Researcher: This site mixes positively charged arginines, acidic side chains and exposed loop backbone, so a binder has to reconcile charge, hydrogen bonding and shape. The target is a DUF6950 domain-containing protein from an unclassified Novosphingobium, possibly just one domain of it.

Target sequence: MSALVRHGGWEQALADYLLANRDAVFAWGRIDCVLFCAGAIGAMTGIDPAAGMRGRYATPIGARRVMTRMGWKDVPAIAAAHFVEIGPASASRGDVVFDGRSLGVCIGRVACFVGEEDGMPGLVQLSLSQWTRAWRVPFSI

Starting minibinder, 92 residues: SPKEAAFEAKSKDGNEVPVDAAVQGKELVIVVHDEKTDENISYNLKALSEKDGKYIATLYDADGNKLEVILDDEQLEQMLSIQKVYLERKAQ

Predicted complex (target, then binder):
């Protein structure tokens, strides 16, 4: 299995993913606090790191059951299982960030996250002051 | 929440079946964990019924395989609430 590294077209793939999901509505097991970010990684690398989770739950309790079964105690553990942690201020476009609740993808000065359950459609953008942790999505050698 | 539930029930065969059900948009999503295969399988709800004082949810997967889940009173109330929300949204 290939490592999760960005392919040569990763910038356009990420841009296309964000555009395609600009009106996304939160849905457990489809596009949520983990799966939105995992989808961005899938676009940039060609490998969905959350393939074992997608479609496998419908509620927050279901999400926790799946995470426990896979050995992940919390959301940041999922990112840490796949990527090297970096300081939030070191994150650049395409890197993973954590806001204390959800994983998002850095797009530069801000990072994109899926919105809240039962909230307005659309992605939410958060700035560096709102990121608590970050991880590098590596480039191919 | 009136649109979602997660609980442990038993199949008619006596196996533990963790059920994870919610209305998402206008769709009713039901996922059940199969302990024997360690897989989570999506089902459609065919019926909620009562027989001999037991409440039964009759579920079918995409291949037409049936799963019958025995519900206690609280679980039935949760599933009825979910079904009500689903039907209300589908009618819009």
């Amino acid at each position: 299995m290939s490592a999760l590294v960005r392919h040569g077209g990763w910038e356009q793939a990420l841009a296309d993913y964000l555009l395609a999901n600009r009106d996304a509505v939160f849905a457990w097991g489809r596009i949520d606090c983990v799966l939105f970010c995992a989808g961005a990684i899938g676009a940039m690398t060609g490998i969905d790191p959350a393939a074992g989770m997608r479609g496998r739950y419908a509620t927050p309790i279901g999400a926790r059951r799946v995470m426990t079964r896979m050995g992940w105690k919390d959301v940041p553990a999922i990112a840490a299982a796949h990527f090297v942690e970096i300081g939030p201020a070191s994150a650049s476009r395409g890197d993973v960030v954590f806001d204390g609740r959800s994983l998002g993808v850095c797009i530069g000065r801000v990072a994109c996250f899926v919105g809240e359950e039962d909230g307005m459609p659309g992605l939410v953008q958060l700035s560096l002051s709102q990121w608590t942790r970050a991880w590098r999505v590596p480039f191919s050698i | 929440s009136p649109k979602e539930a997660a609980f442990e029930a038993k199949s008619k065969d006596g196996n533990e079946v963790p059920v994870d059900a919610a209305v998402q948009g206008k769709e009713l999503v039901i996922v059940v964990h199969d302990e024997k295969t360690d897989e989570n399988i999506s089902y459609n709800l065919k019926a909620l019924s009562e027989k001999d004082g037991k409440y039964i949810a009759t579920l079918y997967d995409a291949d037409g395989n049936k799963l019958e889940v025995i519900l206690d009173d609280e679980q039935l109330e949760q599933m009825l609430s979910i079904q009500k929300v689903y039907l209300e949204r589908k009618a819009q």

Modeller: Every structure here, and every gain, loss or unchanged result, is a computational estimate rather than a measurement.

Researcher: The first step changes the binder's glutamate 8 to glutamine in strand 1 and serine 42 to alanine in strand 4. What happens?

Modeller: The predicted effect is negative. Glu8 only grazes the target's Arg65, and Ser42 its Gly55, yet the variant has no reliable binding pose. Lost charge attraction may contribute, but the substitutions aren't separated here.

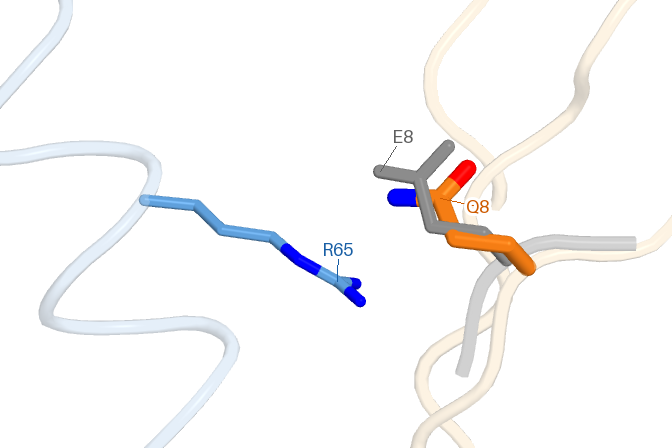
Glutamate 8 to glutamine near Arg65, with the old side chain gray, the new one orange and target residues blue. These views use one predicted model apiece and draw its polar contacts as dashes; the text counts only contacts that most of the models share.

Researcher: What about alanine 5 to glutamine in strand 1, with aspartate 20 to isoleucine in strand 2?

Modeller: The pair is predicted to weaken binding greatly, leaving the pose uncertain. Ala5 hardly reaches the target, but Asp20 hydrogen-bonds to the target's Ala58 and Thr59 backbone and to the Thr59 side chain. Isoleucine's hydrocarbon side chain cannot do that, a likely cost.

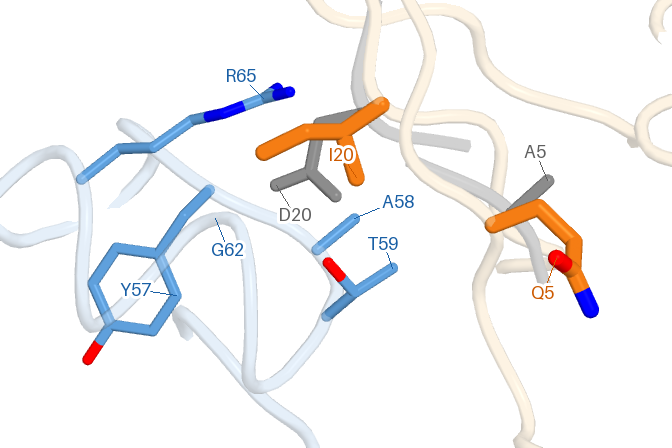
Aspartate 20 to isoleucine and alanine 5 to glutamine, overlaid on the earlier pose near Ala58 and Thr59.

Researcher: And valine 31 to isoleucine in strand 3, with leucine 76 to phenylalanine in helix 1?

Modeller: The predicted effect is strongly positive, and both carry forward into the best design so far. Like valine, Ile31 rests against the target's Arg56 and Tyr57, perhaps filling the space better. Neither residue at 76 keeps steady target contact. The binder's Glu27 also gains a salt bridge to the target's Arg30. Neither substitution can take sole credit.

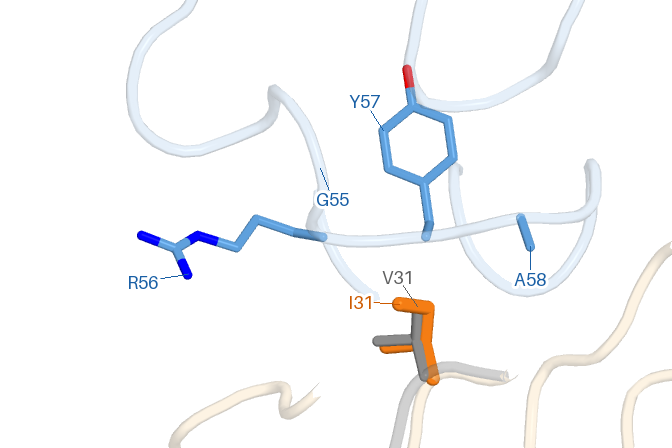
Valine 31 to isoleucine beside Arg56 and Tyr57.

Researcher: Next comes alanine 22 to glutamate in strand 2, with isoleucine 31 to valine.

Modeller: Predicted binding weakens sharply, and no dependable pose emerges. Ala22 lies against the target's Ala58, where a long, charged side chain may not fit, while valine trims the group facing the target's Arg56 and Tyr57.

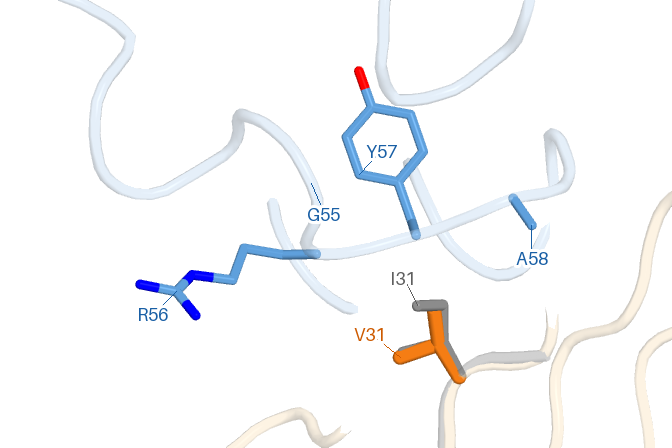
Isoleucine 31 to valine, overlaid on the earlier pose near Arg56 and Tyr57.

Researcher: How about aspartate 20 to glutamate, with aspartate 38 to glutamate in strand 4?

Modeller: Together they are predicted to weaken binding. Glu20 keeps the hydrogen bonds to the target's Ala58 and Thr59, but its packing shifts from Ala58 toward Tyr57 and Gly62. Glu38 loses Asp38's salt bridge to the target's Arg69. Reach seems to matter even when charge is conserved.

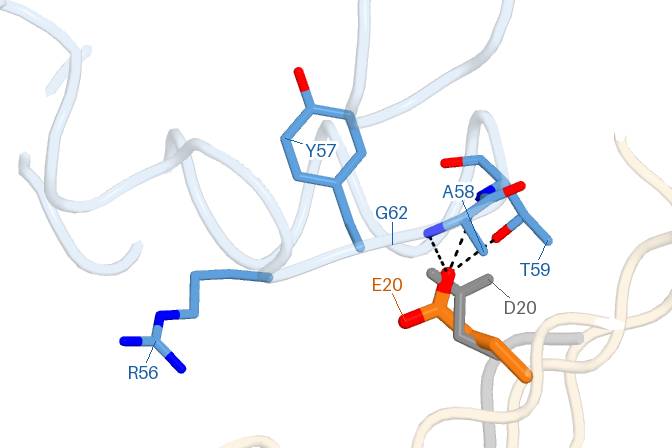
Aspartate 20 to glutamate near Tyr57, Ala58, Thr59 and Gly62.

Researcher: And alanine 5 to arginine, with alanine 21 to tyrosine in strand 2?

Modeller: The predicted effect is strongly negative, with no trustworthy placement of the binder. Both alanines only brush the target's Thr59. Bulkier replacements might crowd that loop, though such light contacts explain little.

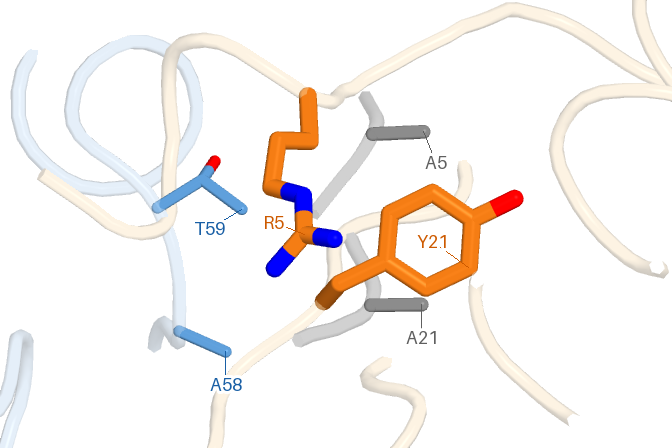
Alanine 21 to tyrosine and alanine 5 to arginine, overlaid on the earlier pose near Ala58 and Thr59.

Researcher: What of glutamine 24 to tyrosine in strand 2, with glutamate 50 to lysine in strand 5?

Modeller: This step is predicted to weaken binding greatly. Gln24 touches the target's Ala27 and hydrogen-bonds to its Trp28 backbone. Tyr24 keeps that, adding packing on Trp28 and a bond to the Ala58 backbone. Position 50 has no lasting target contact either way. The contacts don't explain the loss.

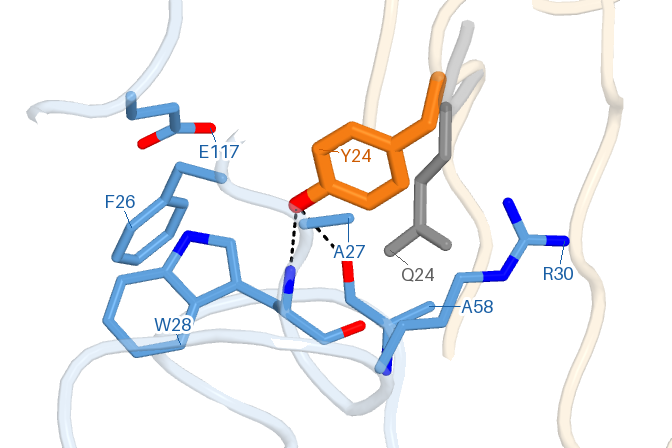
Glutamine 24 to tyrosine near Ala27, Trp28 and Ala58.

Researcher: Then glutamate 4 to leucine in strand 1, with glutamine 24 to arginine?

Modeller: Again the predicted effect is strongly negative, and the pose is unresolved. Leucine removes a like charge near the target's Glu117, which sounds helpful. Arginine, however, replaces a neutral hydrogen-bonding group with a long cation that the target's Arg30 might repel.

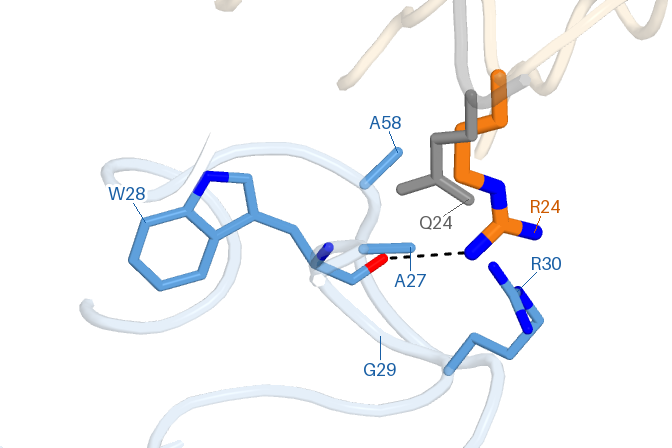
Glutamine 24 to arginine near Ala27, Trp28 and Arg30.

Researcher: What about lysine 3 to arginine in the N-terminal loop, with alanine 5 to leucine?

Modeller: Binding is predicted to weaken. Lys3 forms salt bridges with the target's Glu117 and Asp118, whereas Arg3 keeps only Asp118. Leu5, like alanine, just skims the target's Thr59. Either substitution could be responsible.

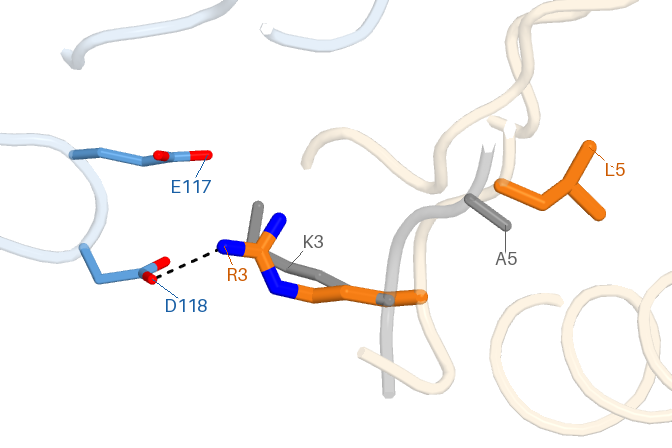
Lysine 3 to arginine and alanine 5 to leucine, shown with Glu117 and Asp118.

Researcher: And alanine 22 to methionine, with glutamate 27 to tyrosine in strand 3?

Modeller: The predicted effect is heavily negative, and no convincing pose remains. Methionine may be too large for alanine's place against the target's Ala58, and neutral tyrosine cannot replace the salt bridge to its Arg30.

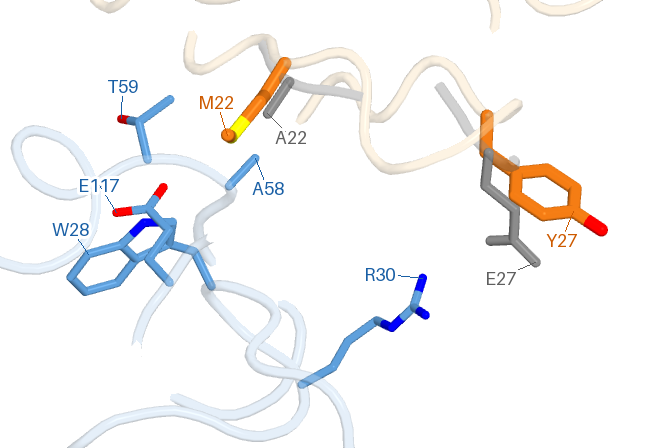
Alanine 22 to methionine and glutamate 27 to tyrosine near Ala58 and Arg30.

Researcher: What does histidine 33 to phenylalanine, in strand 3, do alone?

Modeller: It is predicted to weaken binding. Both rings lie against the target's Arg69, but only histidine hydrogen-bonds to it. The binder's Asn40 also loses its bond to the target's Arg56 backbone. A polar ring appears to suit this spot.

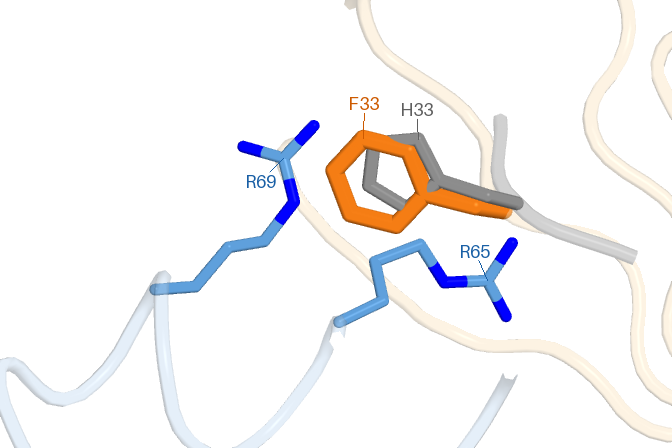
Histidine 33 to phenylalanine near Arg65 and Arg69.

Researcher: Now glutamate 4 to valine, with glutamate 27 to arginine.

Modeller: A large negative effect is predicted. Val4 removes the like charge by the target's Glu117 and grazes its Thr59, while the binder's Lys3 loses its bridge to Glu117. Arg27 touches the target's Arg30, putting positive against positive where a salt bridge was, a plausible penalty.

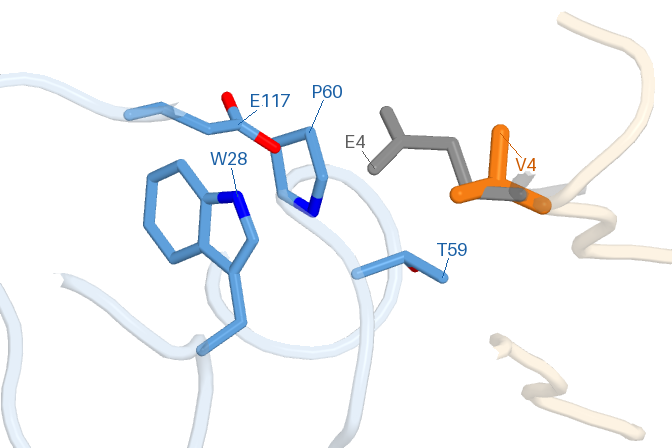
Glutamate 4 to valine near Thr59 and Glu117.

Researcher: And lysine 3 to isoleucine by itself?

Modeller: The predicted effect is roughly neutral, so Lys3 stays. Ile3 gives up the bridges to the target's Glu117 and Asp118, while the binder's Asp20 gains packing on the target's Tyr57. Those bridges seem dispensable, so losing the Glu117 bridge is a weak explanation for the earlier declines.

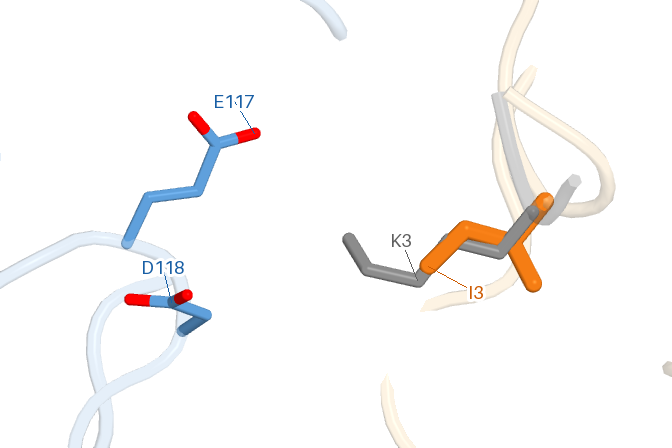
Lysine 3 to isoleucine near Glu117 and Asp118.

Researcher: What about glutamate 4 to proline, with valine 29 to alanine in strand 3?

Modeller: They are predicted to weaken binding severely, leaving the binder without a reliable placement. Proline removes the acid near the target's Glu117 but may distort strand 1, and alanine shortens the side chain covering the target's Ala58.

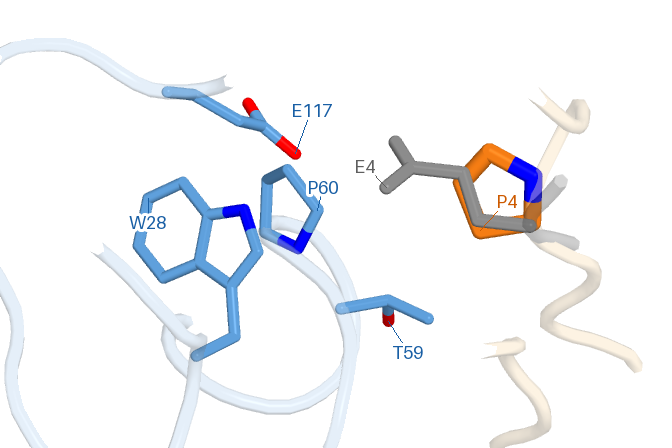
Glutamate 4 to proline near Thr59, Pro60 and Glu117.

Researcher: And glutamate 8 to glutamine, this time alone?

Modeller: The predicted effect is negative. In the best design so far, Glu8 forms a salt bridge with the target's Arg65, which Gln8 scarcely reaches. The binder's Asp20 gains contact with the target's Tyr57, apparently without compensating. Since the shapes are similar, charge is probably what counts.

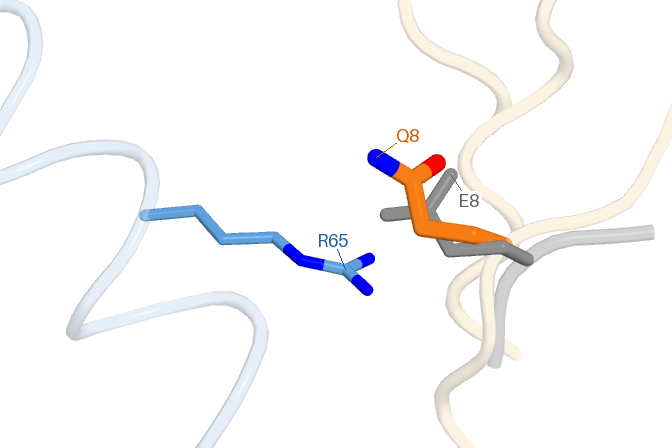
Glutamate 8 to glutamine beside Arg65.

Researcher: How does glutamate 4 to leucine fare with glutamine 24 to tryptophan?

Modeller: Predicted binding weakens. Leu4 settles against the target's Thr59, and the binder's Lys3 loses its bridge to the target's Glu117. Trp24 contacts the target's Ala27 and Trp28 but lacks glutamine's backbone hydrogen bond. That bond cannot be the whole story, since the tyrosine variant keeps it and also declines.

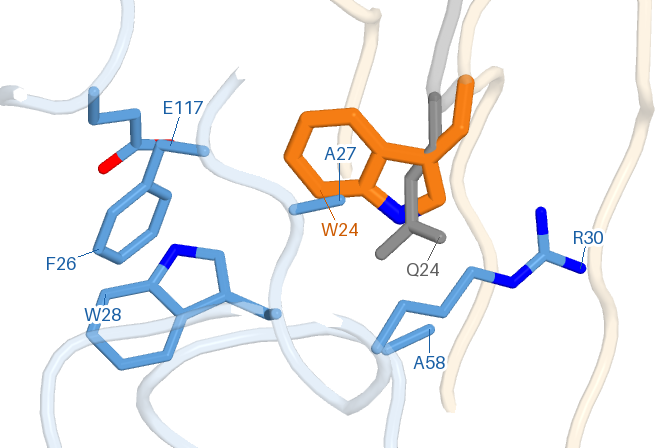
Glutamine 24 to tryptophan near Ala27 and Trp28.

Researcher: And proline 18 to aspartate, in strand 2?

Modeller: This is predicted to strengthen binding, and it is kept. Pro18 hardly meets the target's Arg65, whereas Asp18 lies against it and forms a salt bridge with the target's Arg69. A carboxylate plausibly complements this positive face of the helix.

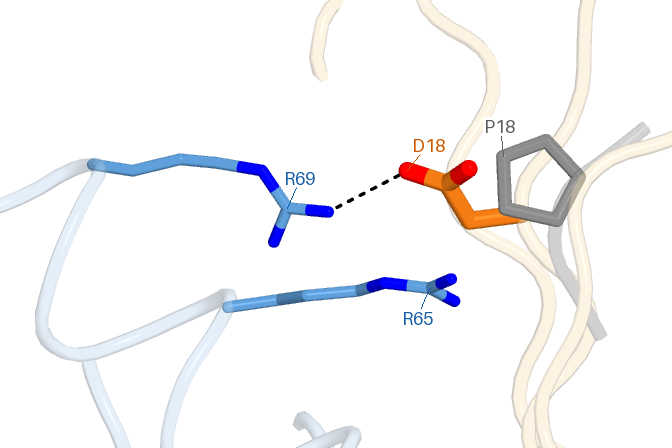
Proline 18 to aspartate beside Arg65 and Arg69.

Researcher: Which design is best overall?

Modeller: The one carrying Asp18, Ile31 and Phe76. It is predicted to bind far better than the start, with a confidently modelled interface.

Final sequence: SPKEAAFEAKSKDGNEVDVDAAVQGKELVIIVHDEKTDENISYNLKALSEKDGKYIATLYDADGNKLEVILDDEQFEQMLSIQKVYLERKAQ

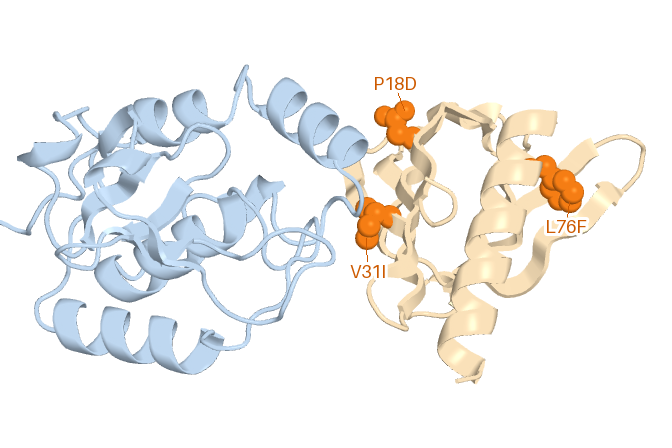
The final complex, with the target pale blue, the binder pale orange and side chains that differ from the start as orange spheres.

Researcher: So what does this target want from a binder?

Modeller: The predictions favor acids facing its arginines: Asp18 by Arg65 and Arg69, Glu27 by Arg30, and Glu8, although its bridge to Arg65 is not seen in every model. They also favor the binder's hydrogen-bonding His33 against the target's Arg69.

Along the target's loop from Arg56 to Thr59, they favor short, polar Asp20 and Asn40 bonding to backbone, with compact, nonpolar Ala22, Val29 and Ile31 providing packing. The binder's Gln24 bonds to the target's Trp28 backbone, while Lys3 appears replaceable.

They argue against removing those acids, placing a cation by the target's Arg30, or enlarging binder positions 5, 21, 22 and 24, and no step replacing Glu4 helps. Much of this advice rests on paired substitutions, so the firmest single-position evidence is for Glu8, Asp18 and His33.